Q: The target is the bacterial UPF0102 protein SAMN02910414_00656: MKYNINKRNNKYNKRKVGQEREKQAAVFLEKNGYHIITFNYRNRIGEIDIIARDKESIVFVEVKYRSSARYGWPEEAVDYKKQKNIIAVANYFIMSNNLVDVPMRFDVVSILNNKIEHIQNAFGV

The starting design is an 89-residue minibinder: MEVKFEEIDEGDYMVEAVVSENEVLQIWLLKLPENKKPVYKVQVIRFKGKGELKMLGLPVKLEIKAEKIFEFPDGEEAKKAALEELKSL

Structure prediction before any mutation:
Amino acid sequence: MKYNINKRNNKYNKRKVGQEREKQAAVFLEKNGYHIITFNYRNRIGEIDIIARDKESIVFVEVKYRSSARYGWPEEAVDYKKQKNIIAVANYFIMSNNLVDVPMRFDVVSILNNKIEHIQNAFGV
Amino acid sequence: MEVKFEEIDEGDYMVEAVVSENEVLQIWLLKLPENKKPVYKVQVIRFKGKGELKMLGLPVKLEIKAEKIFEFPDGEEAKKAALEELKSL
């Protein structure tokens, strides 16, 4: 299944904008040496926009699109409830794939007018 | 001292133990799908950082690693095992 844009029956225009932003983030990550594992990883708990690998680490990425210049970390950061959900979804991925002793990281890619900010280790406890 | 799991979603739990000022352990209990009936996994995750682990929104170096994963056919067994892992800290 997909985030905003990759689905079977209802994905057409509803998800097109989200897919473009996630593709944009993925291109950025690949240019910076990351290997994209999957997009829109979804399970019963929630969804992670991008799962990637940076050397030995599995990186779980939340993509945020800003439509205005007014934003601030942490005012526009991933709130605590969403952080807990993202961590739970990530753990589901790790457990489903039996990944043990693998470092992991939670990043945010923020996009404003095609400018990309990559915030590594954006949350985790 | 009583330890309480935080419910994340129906049947999914997490409990957290502060090991030191720059190290936290989380024990997760997650219900996963299966062919015949769900399985329950208990995962021990270690968060290590330099300095301020609780500074969200600042670029702090964190090392996060899933150390152990146990599998159980029964949710109560999984919860019990998670509590035993916590006590072994």

What does the site look like?

A: The target offers a helical face, including Lys84, Ala88, Asn91, Tyr92, Ile94 and Met95, and a strand carrying Asp101, Val102, Met104 and Phe106. Its loops contribute Arg44, Ile45, Asn98, Val100 and Val125, among others. All structures and binding effects here come from computation rather than measurement. The starting design, which has no reliably predicted placement, is the current lead until a trial beats it. Mutations always refer to the binder.

Q: Is p.Gln43Leu/p.Val60Thr an improvement or a regression?

A: A predicted regression. The binder's fourth strand becomes more hydrophobic and a loop more polar, but neither design docks convincingly, so contacts cannot explain the result.

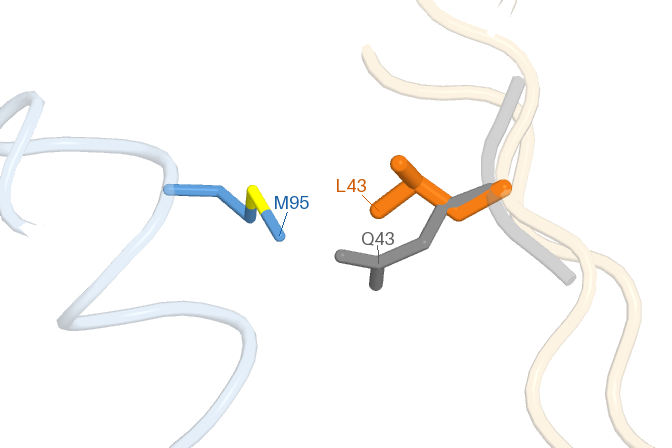
Overlay of p.Gln43Leu near target Met95, with the old side chain gray, the new one orange and target residues blue. These views use one predicted model apiece and draw its polar contacts as dashes; a bond that most other predictions lack is treated as absent in the text.

Q: In which direction does p.Leu32Gln/p.Lys65Val push binding?

A: Downward, in the prediction. The binder's third strand loses a hydrophobic side chain and its fifth a positive charge. Placement remains uncertain, leaving the cause open.

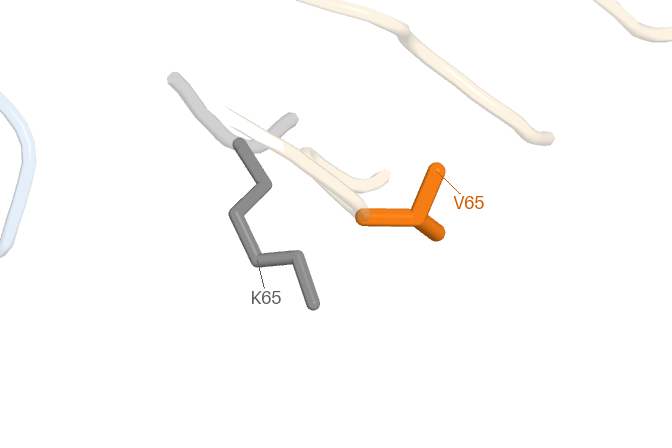
Overlay of p.Lys65Val, with no target residue near enough to draw.

Q: Is p.Leu30Trp/p.Ile69Leu a stronger binder than the current lead, or a weaker one?

A: A weaker one, as modelled. Both strand positions stay hydrophobic while changing size or shape, with no dependable interface to interpret. The starting design stays.

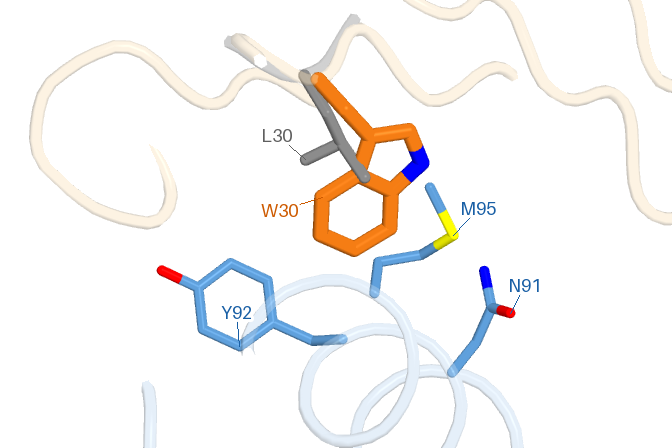
Overlay of p.Leu30Trp near target Asn91, Tyr92 and Met95.

Q: If we introduce p.Asp12Phe/p.Val24Leu, should we expect the binder to improve?

A: Yes, a large improvement is expected, and this becomes the current lead. The binder now has a defined placement, with Phe12 on its second strand resting against target Ile45, Ala88 and Tyr92. An aromatic ring plausibly suits this hydrophobic patch better than aspartate, whose charge is costly to bury. Binder Leu24 makes no consistent target contact, so Phe12 is the likelier contributor, although the trial does not separate them.

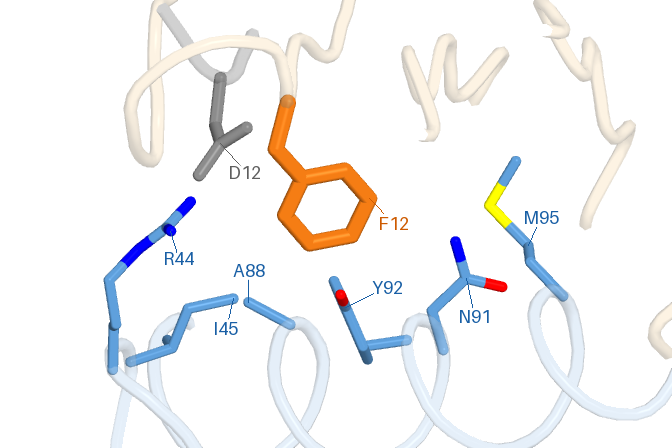
Close-up of p.Asp12Phe with target Arg44, Ile45, Ala88, Asn91, Tyr92 and Met95.

Q: Does p.Ile69Met/p.Glu71Asn cost us anything in binding?

A: No, it gains predicted binding, and both mutations carry forward. On the binder's fifth strand, Met69 keeps isoleucine's contacts with target Met95 and Val100 and adds Asn98, perhaps through its longer, flexible reach. Binder Asn71 drops glutamate's marginal contact with that asparagine, and binder Lys41 loses a hydrogen bond to the target's Met95 backbone. Neither mutation can be credited alone.

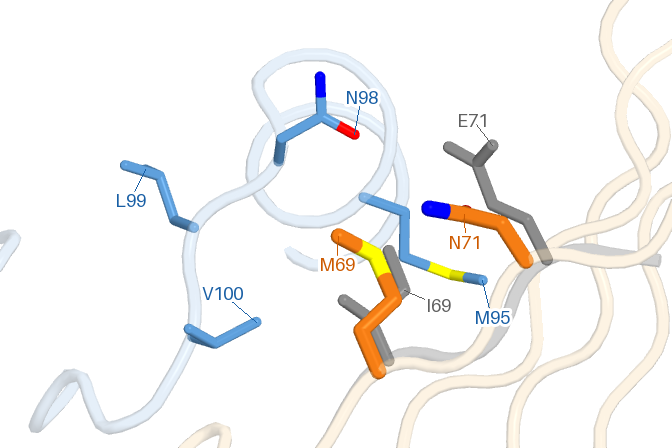
Close-up of p.Ile69Met/p.Glu71Asn with target Met95, Asn98, Leu99 and Val100.

Q: Does p.Leu24Tyr/p.Trp28Asp favor binding or disfavor it?

A: It strongly disfavors predicted binding, and no reliable placement survives. Trp28, on the binder's third strand, covers target Ala88, Asn91 and Met95, which a small, charged aspartate probably cannot do. Binder Leu24 has no stable contact to lose, though tyrosine there could also do harm.

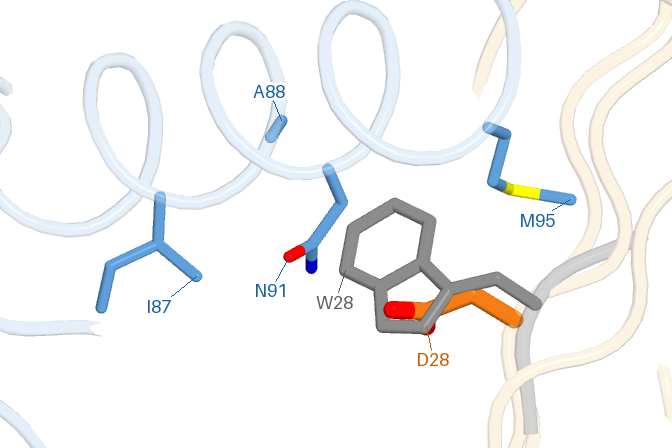
Overlay of p.Trp28Asp near target Ile87, Ala88, Asn91 and Met95.

Q: Is p.Lys41Gln/p.Gln43Asp/p.Ile45Asn/p.Met69Ile an improvement or a regression?

A: A large computed regression, with docking now uncertain. In the current lead, binder Lys41 and Gln43 lie against target Met95, the lysine also hydrogen-bonding to target Asn98, while binder Ile45 meets target Asn91 and Met104. Shorter or more polar side chains may spoil this fourth-strand surface, but reverting binder Met69 could contribute too.

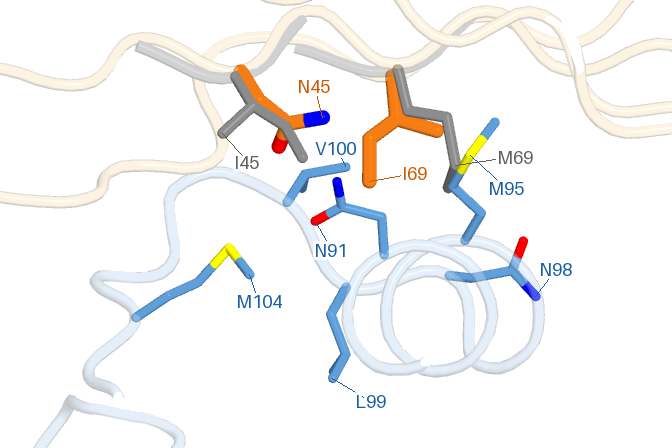
Overlay of p.Ile45Asn/p.Met69Ile near target Asn91, Met95, Asn98, Val100 and Met104.

Q: Which way does p.Asp9Ile/p.Leu24Met/p.Ile45Glu/p.Leu58Phe push binding?

A: Sharply downward, by prediction. On the binder's first strand, Ile9 still touches target Arg44 and Ile45 but cannot keep aspartate's salt bridge to the arginine. Binder Glu45 gives up the packing against target Asn91 and Met104, while binder positions 24 and 58 still lack stable contacts. The binder shifts, and its Ile64 loses a backbone hydrogen bond to target Met104 and packing against target Met104 and Phe106. Several losses probably add up.

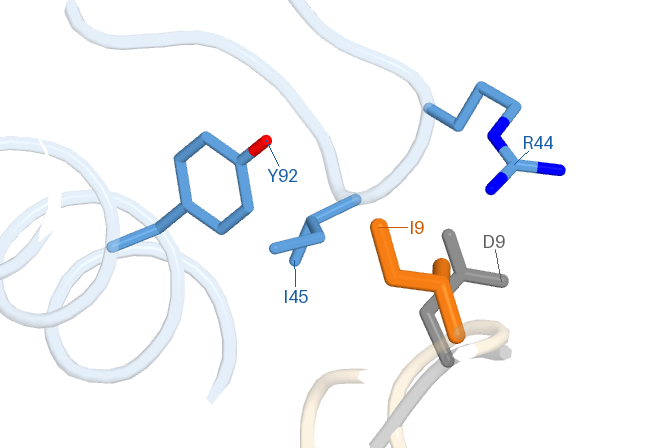
Close-up of p.Asp9Ile with target Arg44, Ile45 and Tyr92.

Q: Which better describes p.Leu24Arg/p.Gln43Phe/p.Ala66Glu/p.Met69Val, stronger or weaker?

A: Much weaker, as modelled, with no trustworthy placement. Binder Ala66 pairs its backbone with target Asp101 and Val102 and nestles against target Met104, so glutamate might crowd the pairing or repel the aspartate. Binder positions 43 and 69, both on target Met95, also change size, and position 24 gains a charge, so the blame cannot be assigned.

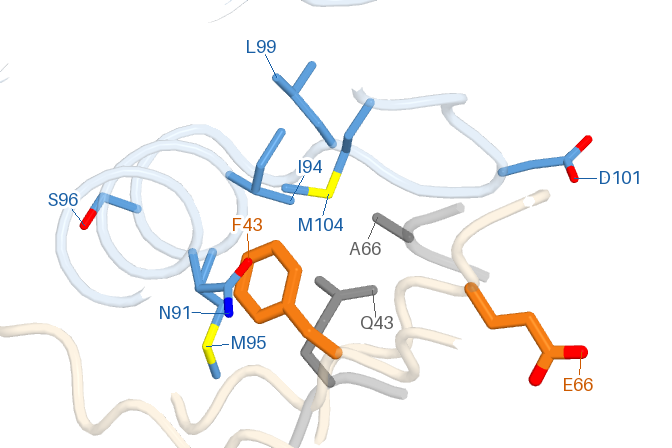
Overlay of p.Gln43Phe/p.Ala66Glu near target Asn91, Ile94, Met95, Asp101 and Met104.

Q: Should we expect p.Gln43Leu/p.Lys65Leu to improve the binder?

A: No, expect a steep decline and uncertain docking. Binder Gln43 touches target Met95, and binder Lys65 lies along target Asp101, forming a salt bridge. Leucine offers that aspartate no complementary charge, which may matter, but neither mutation is tested alone.

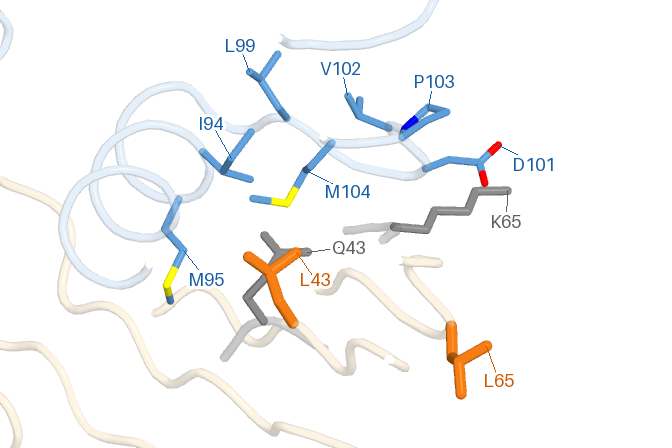
Overlay of p.Gln43Leu/p.Lys65Leu near target Ile94, Met95, Asp101 and Met104.

Q: Does p.Gln43Thr/p.Phe47Ile cost any binding?

A: No, predicted binding roughly holds, and the current lead stays. Binder Thr43 still meets target Met95, while binder position 47 keeps a glancing contact with target Ile87 and loses one with Val125. The binder gains hydrogen bonds to target Asn91 and Phe123 and packing against Tyr80, but loses some packing on target Met104 and the salt bridge to Asp101. These changes may cancel out.

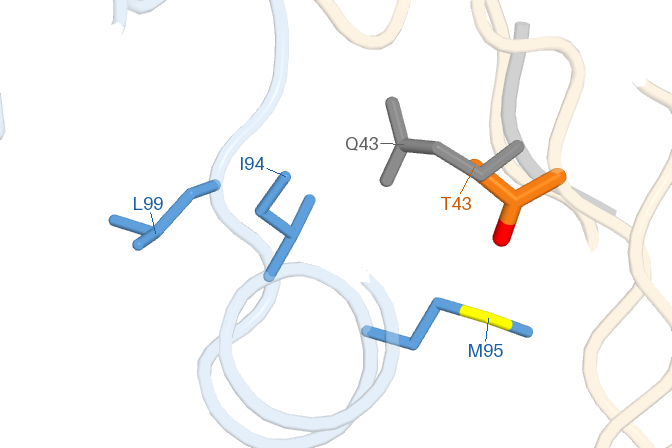
Close-up of p.Gln43Thr with target Ile94, Met95 and Leu99.

Q: Does p.Val42Leu/p.Lys65Ile favor binding or disfavor it?

A: It heavily disfavors modelled binding, leaving placement unresolved. Binder Val42 only grazes target Met95, whereas binder Lys65 pairs with target Asp101. Every hydrophobic replacement of this lysine so far accompanies a decline, suggesting that it suits the position. Yet the previous trial loses its salt bridge without net harm, so that bond may not be the whole explanation.

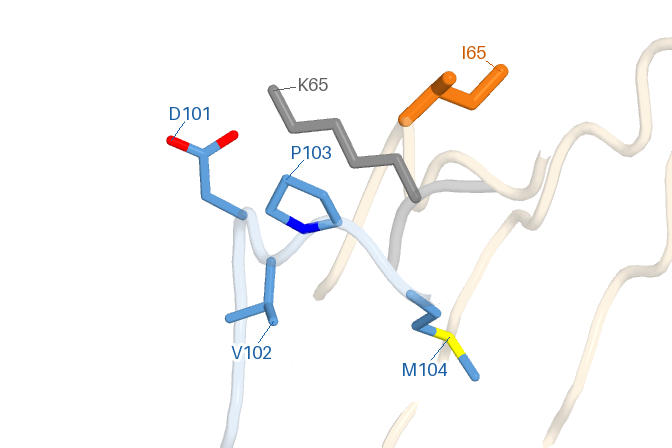
Overlay of p.Lys65Ile near target Asp101, Val102, Pro103 and Met104.

Q: Is p.Leu32Asp/p.Phe47Leu an improvement or a regression?

A: A predicted regression. Binder Asp32 loses leucine's faint contacts with target Tyr92 and Ser96, and the binder shifts, bringing its Leu47 onto target Tyr80. New contacts include a salt bridge from binder Glu16 to target Lys84. However, binder Lys41, Gln43 and Ile45 lose interactions with target Asn98, Met95 and Asn91, respectively, which may outweigh the gains.

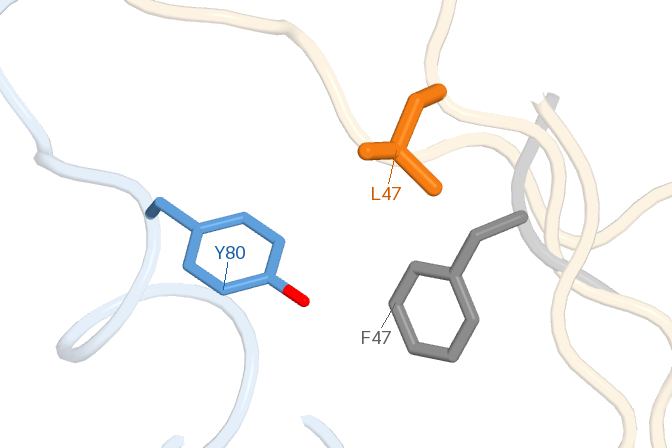
Overlay of p.Phe47Leu near target Tyr80.

Q: In which direction does p.Ile8Phe/p.Gln43Leu move binding?

A: Upward, as computed, making this the current lead. Binder Phe8 trades isoleucine's contact with target Ile45 for Lys84 and Ala88 on the target helix. Binder Leu43 reaches target Asn91 and Ile94 as well as Met95, and binder Met69 also gains target Ile94. Broader nonpolar coverage plausibly outweighs two losses: binder Ala66's packing on target Met104 and binder Glu67's backbone bond to target Asp101. Since p.Gln43Leu also appears in two losing trials, its value may depend on the accompanying mutations.

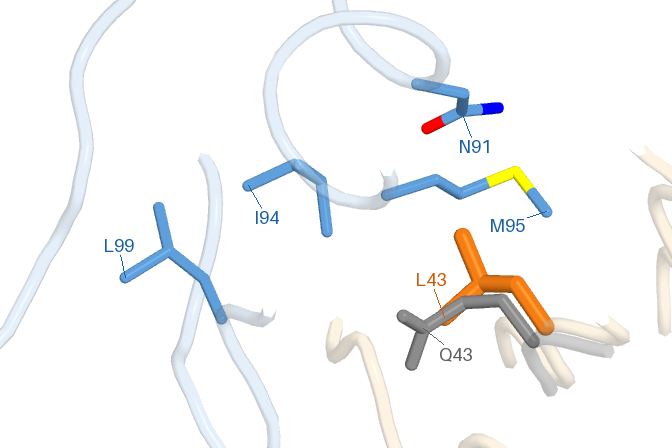
Close-up of p.Gln43Leu with target Asn91, Ile94, Met95 and Leu99.

Q: If we introduce p.Glu6Asp/p.Phe12Glu, should binding improve?

A: No, expect a large decline, with no dependable placement. Binder Glu6 forms a salt bridge with target Lys84, which the shorter aspartate may struggle to reach. Replacing binder Phe12 puts a charge where the ring meets target Ile45, Ala88 and Tyr92, probably recreating the starting design's mismatch.

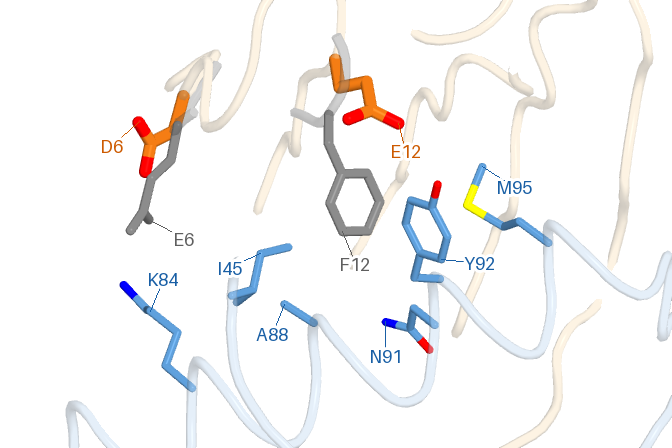
Overlay of p.Glu6Asp/p.Phe12Glu near target Ile45, Lys84, Ala88 and Tyr92.

Q: Does p.Asp9Pro/p.Phe12Ile cost us anything?

A: Yes, much predicted binding is lost. Binder Pro9 gives up contact with target Arg44 and Ile45, salt bridge included, and proline may distort the strand. Binder Ile12 retains target Ile45 but misses Ala88 and Tyr92, suggesting that size matters alongside hydrophobicity. New contacts from binder Glu10 and Lys41 apparently fail to compensate.

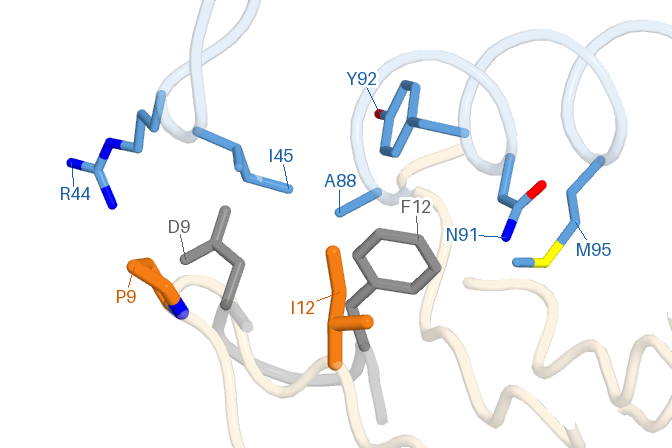
Close-up of p.Asp9Pro/p.Phe12Ile with target Arg44, Ile45, Ala88 and Tyr92.

Q: Does p.Glu34Lys/p.Phe47Ile/p.Leu62Phe/p.Leu89Ala favor binding or disfavor it?

A: It favors predicted binding, and all four mutations are kept. Binder position 47 moves from target Ile87 to Val125. In a binder loop, Phe62 only brushes target Asn121, Gly124 and Val125, giving up leucine's backbone hydrogen bond to target Asn121 and packing on Phe123. Binder Glu67 regains its backbone bond to target Asp101, while binder positions 34 and 89 have no lasting contact before or after. These mixed changes do not clearly explain the gain.

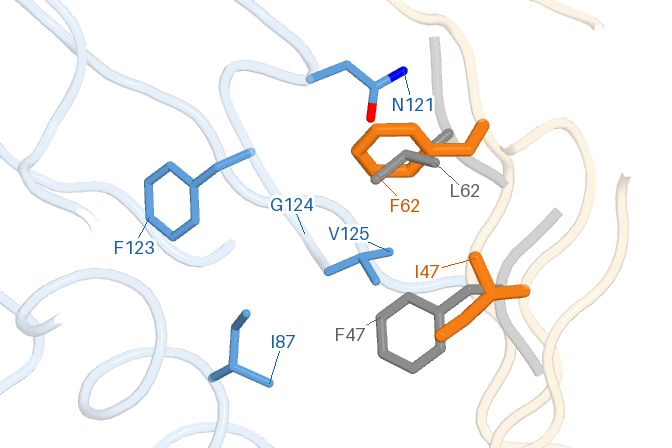
Close-up of p.Phe47Ile/p.Leu62Phe with target Ile87, Asn121, Phe123, Gly124 and Val125.

Q: Which design is best overall?

A: The one from that trial, with a confidently modelled interface and far better predicted binding than the start: MEVKFEEFDEGFYMVEAVVSENELLQIWLLKLPKNKKPVYKVLVIRIKGKGELKMLGLPVKFEIKAEKMFNFPDGEEAKKAALEELKSA

It carries p.Ile8Phe/p.Asp12Phe/p.Val24Leu/p.Glu34Lys/p.Gln43Leu/p.Phe47Ile/p.Leu62Phe/p.Ile69Met/p.Glu71Asn/p.Leu89Ala.

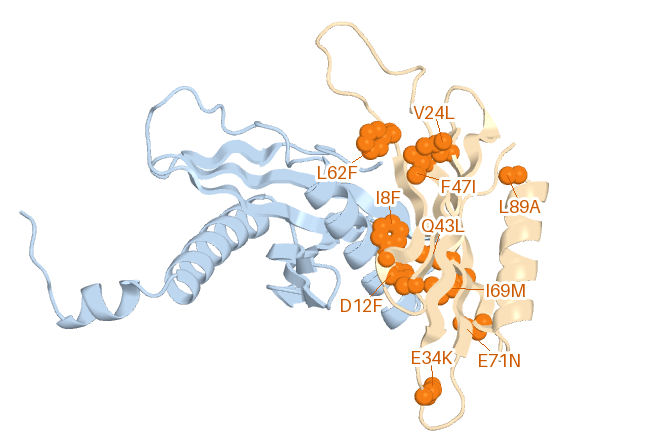
The whole final complex, with the target pale blue, the binder pale orange and side chains that differ from the start as orange spheres.

Q: What does this target want from a binder?

A: The predictions favor a hydrophobic sheet face over the target helix. Binder aromatics Phe8, Phe12 and Trp28 gather around target Ala88, while binder Leu30, Leu43, Ile45 and Met69 supply nonpolar packing across target Asn91, Tyr92, Ile94 and Met95. Alongside, binder Ile64, Ala66 and Glu67 pair their backbones with the target strand.

Around that core, they favor complementary polar groups: acidic binder Glu6 and Asp9 opposite target Lys84 and Arg44, basic binder Lys65 opposite target Asp101, and binder Lys41 hydrogen-bonding to target Asn98.

They argue against acidic side chains at binder positions 12, 28, 45 and 66, and against removing the charges at 9 and 65. Because every trial combines mutations, each of these preferences remains an inference.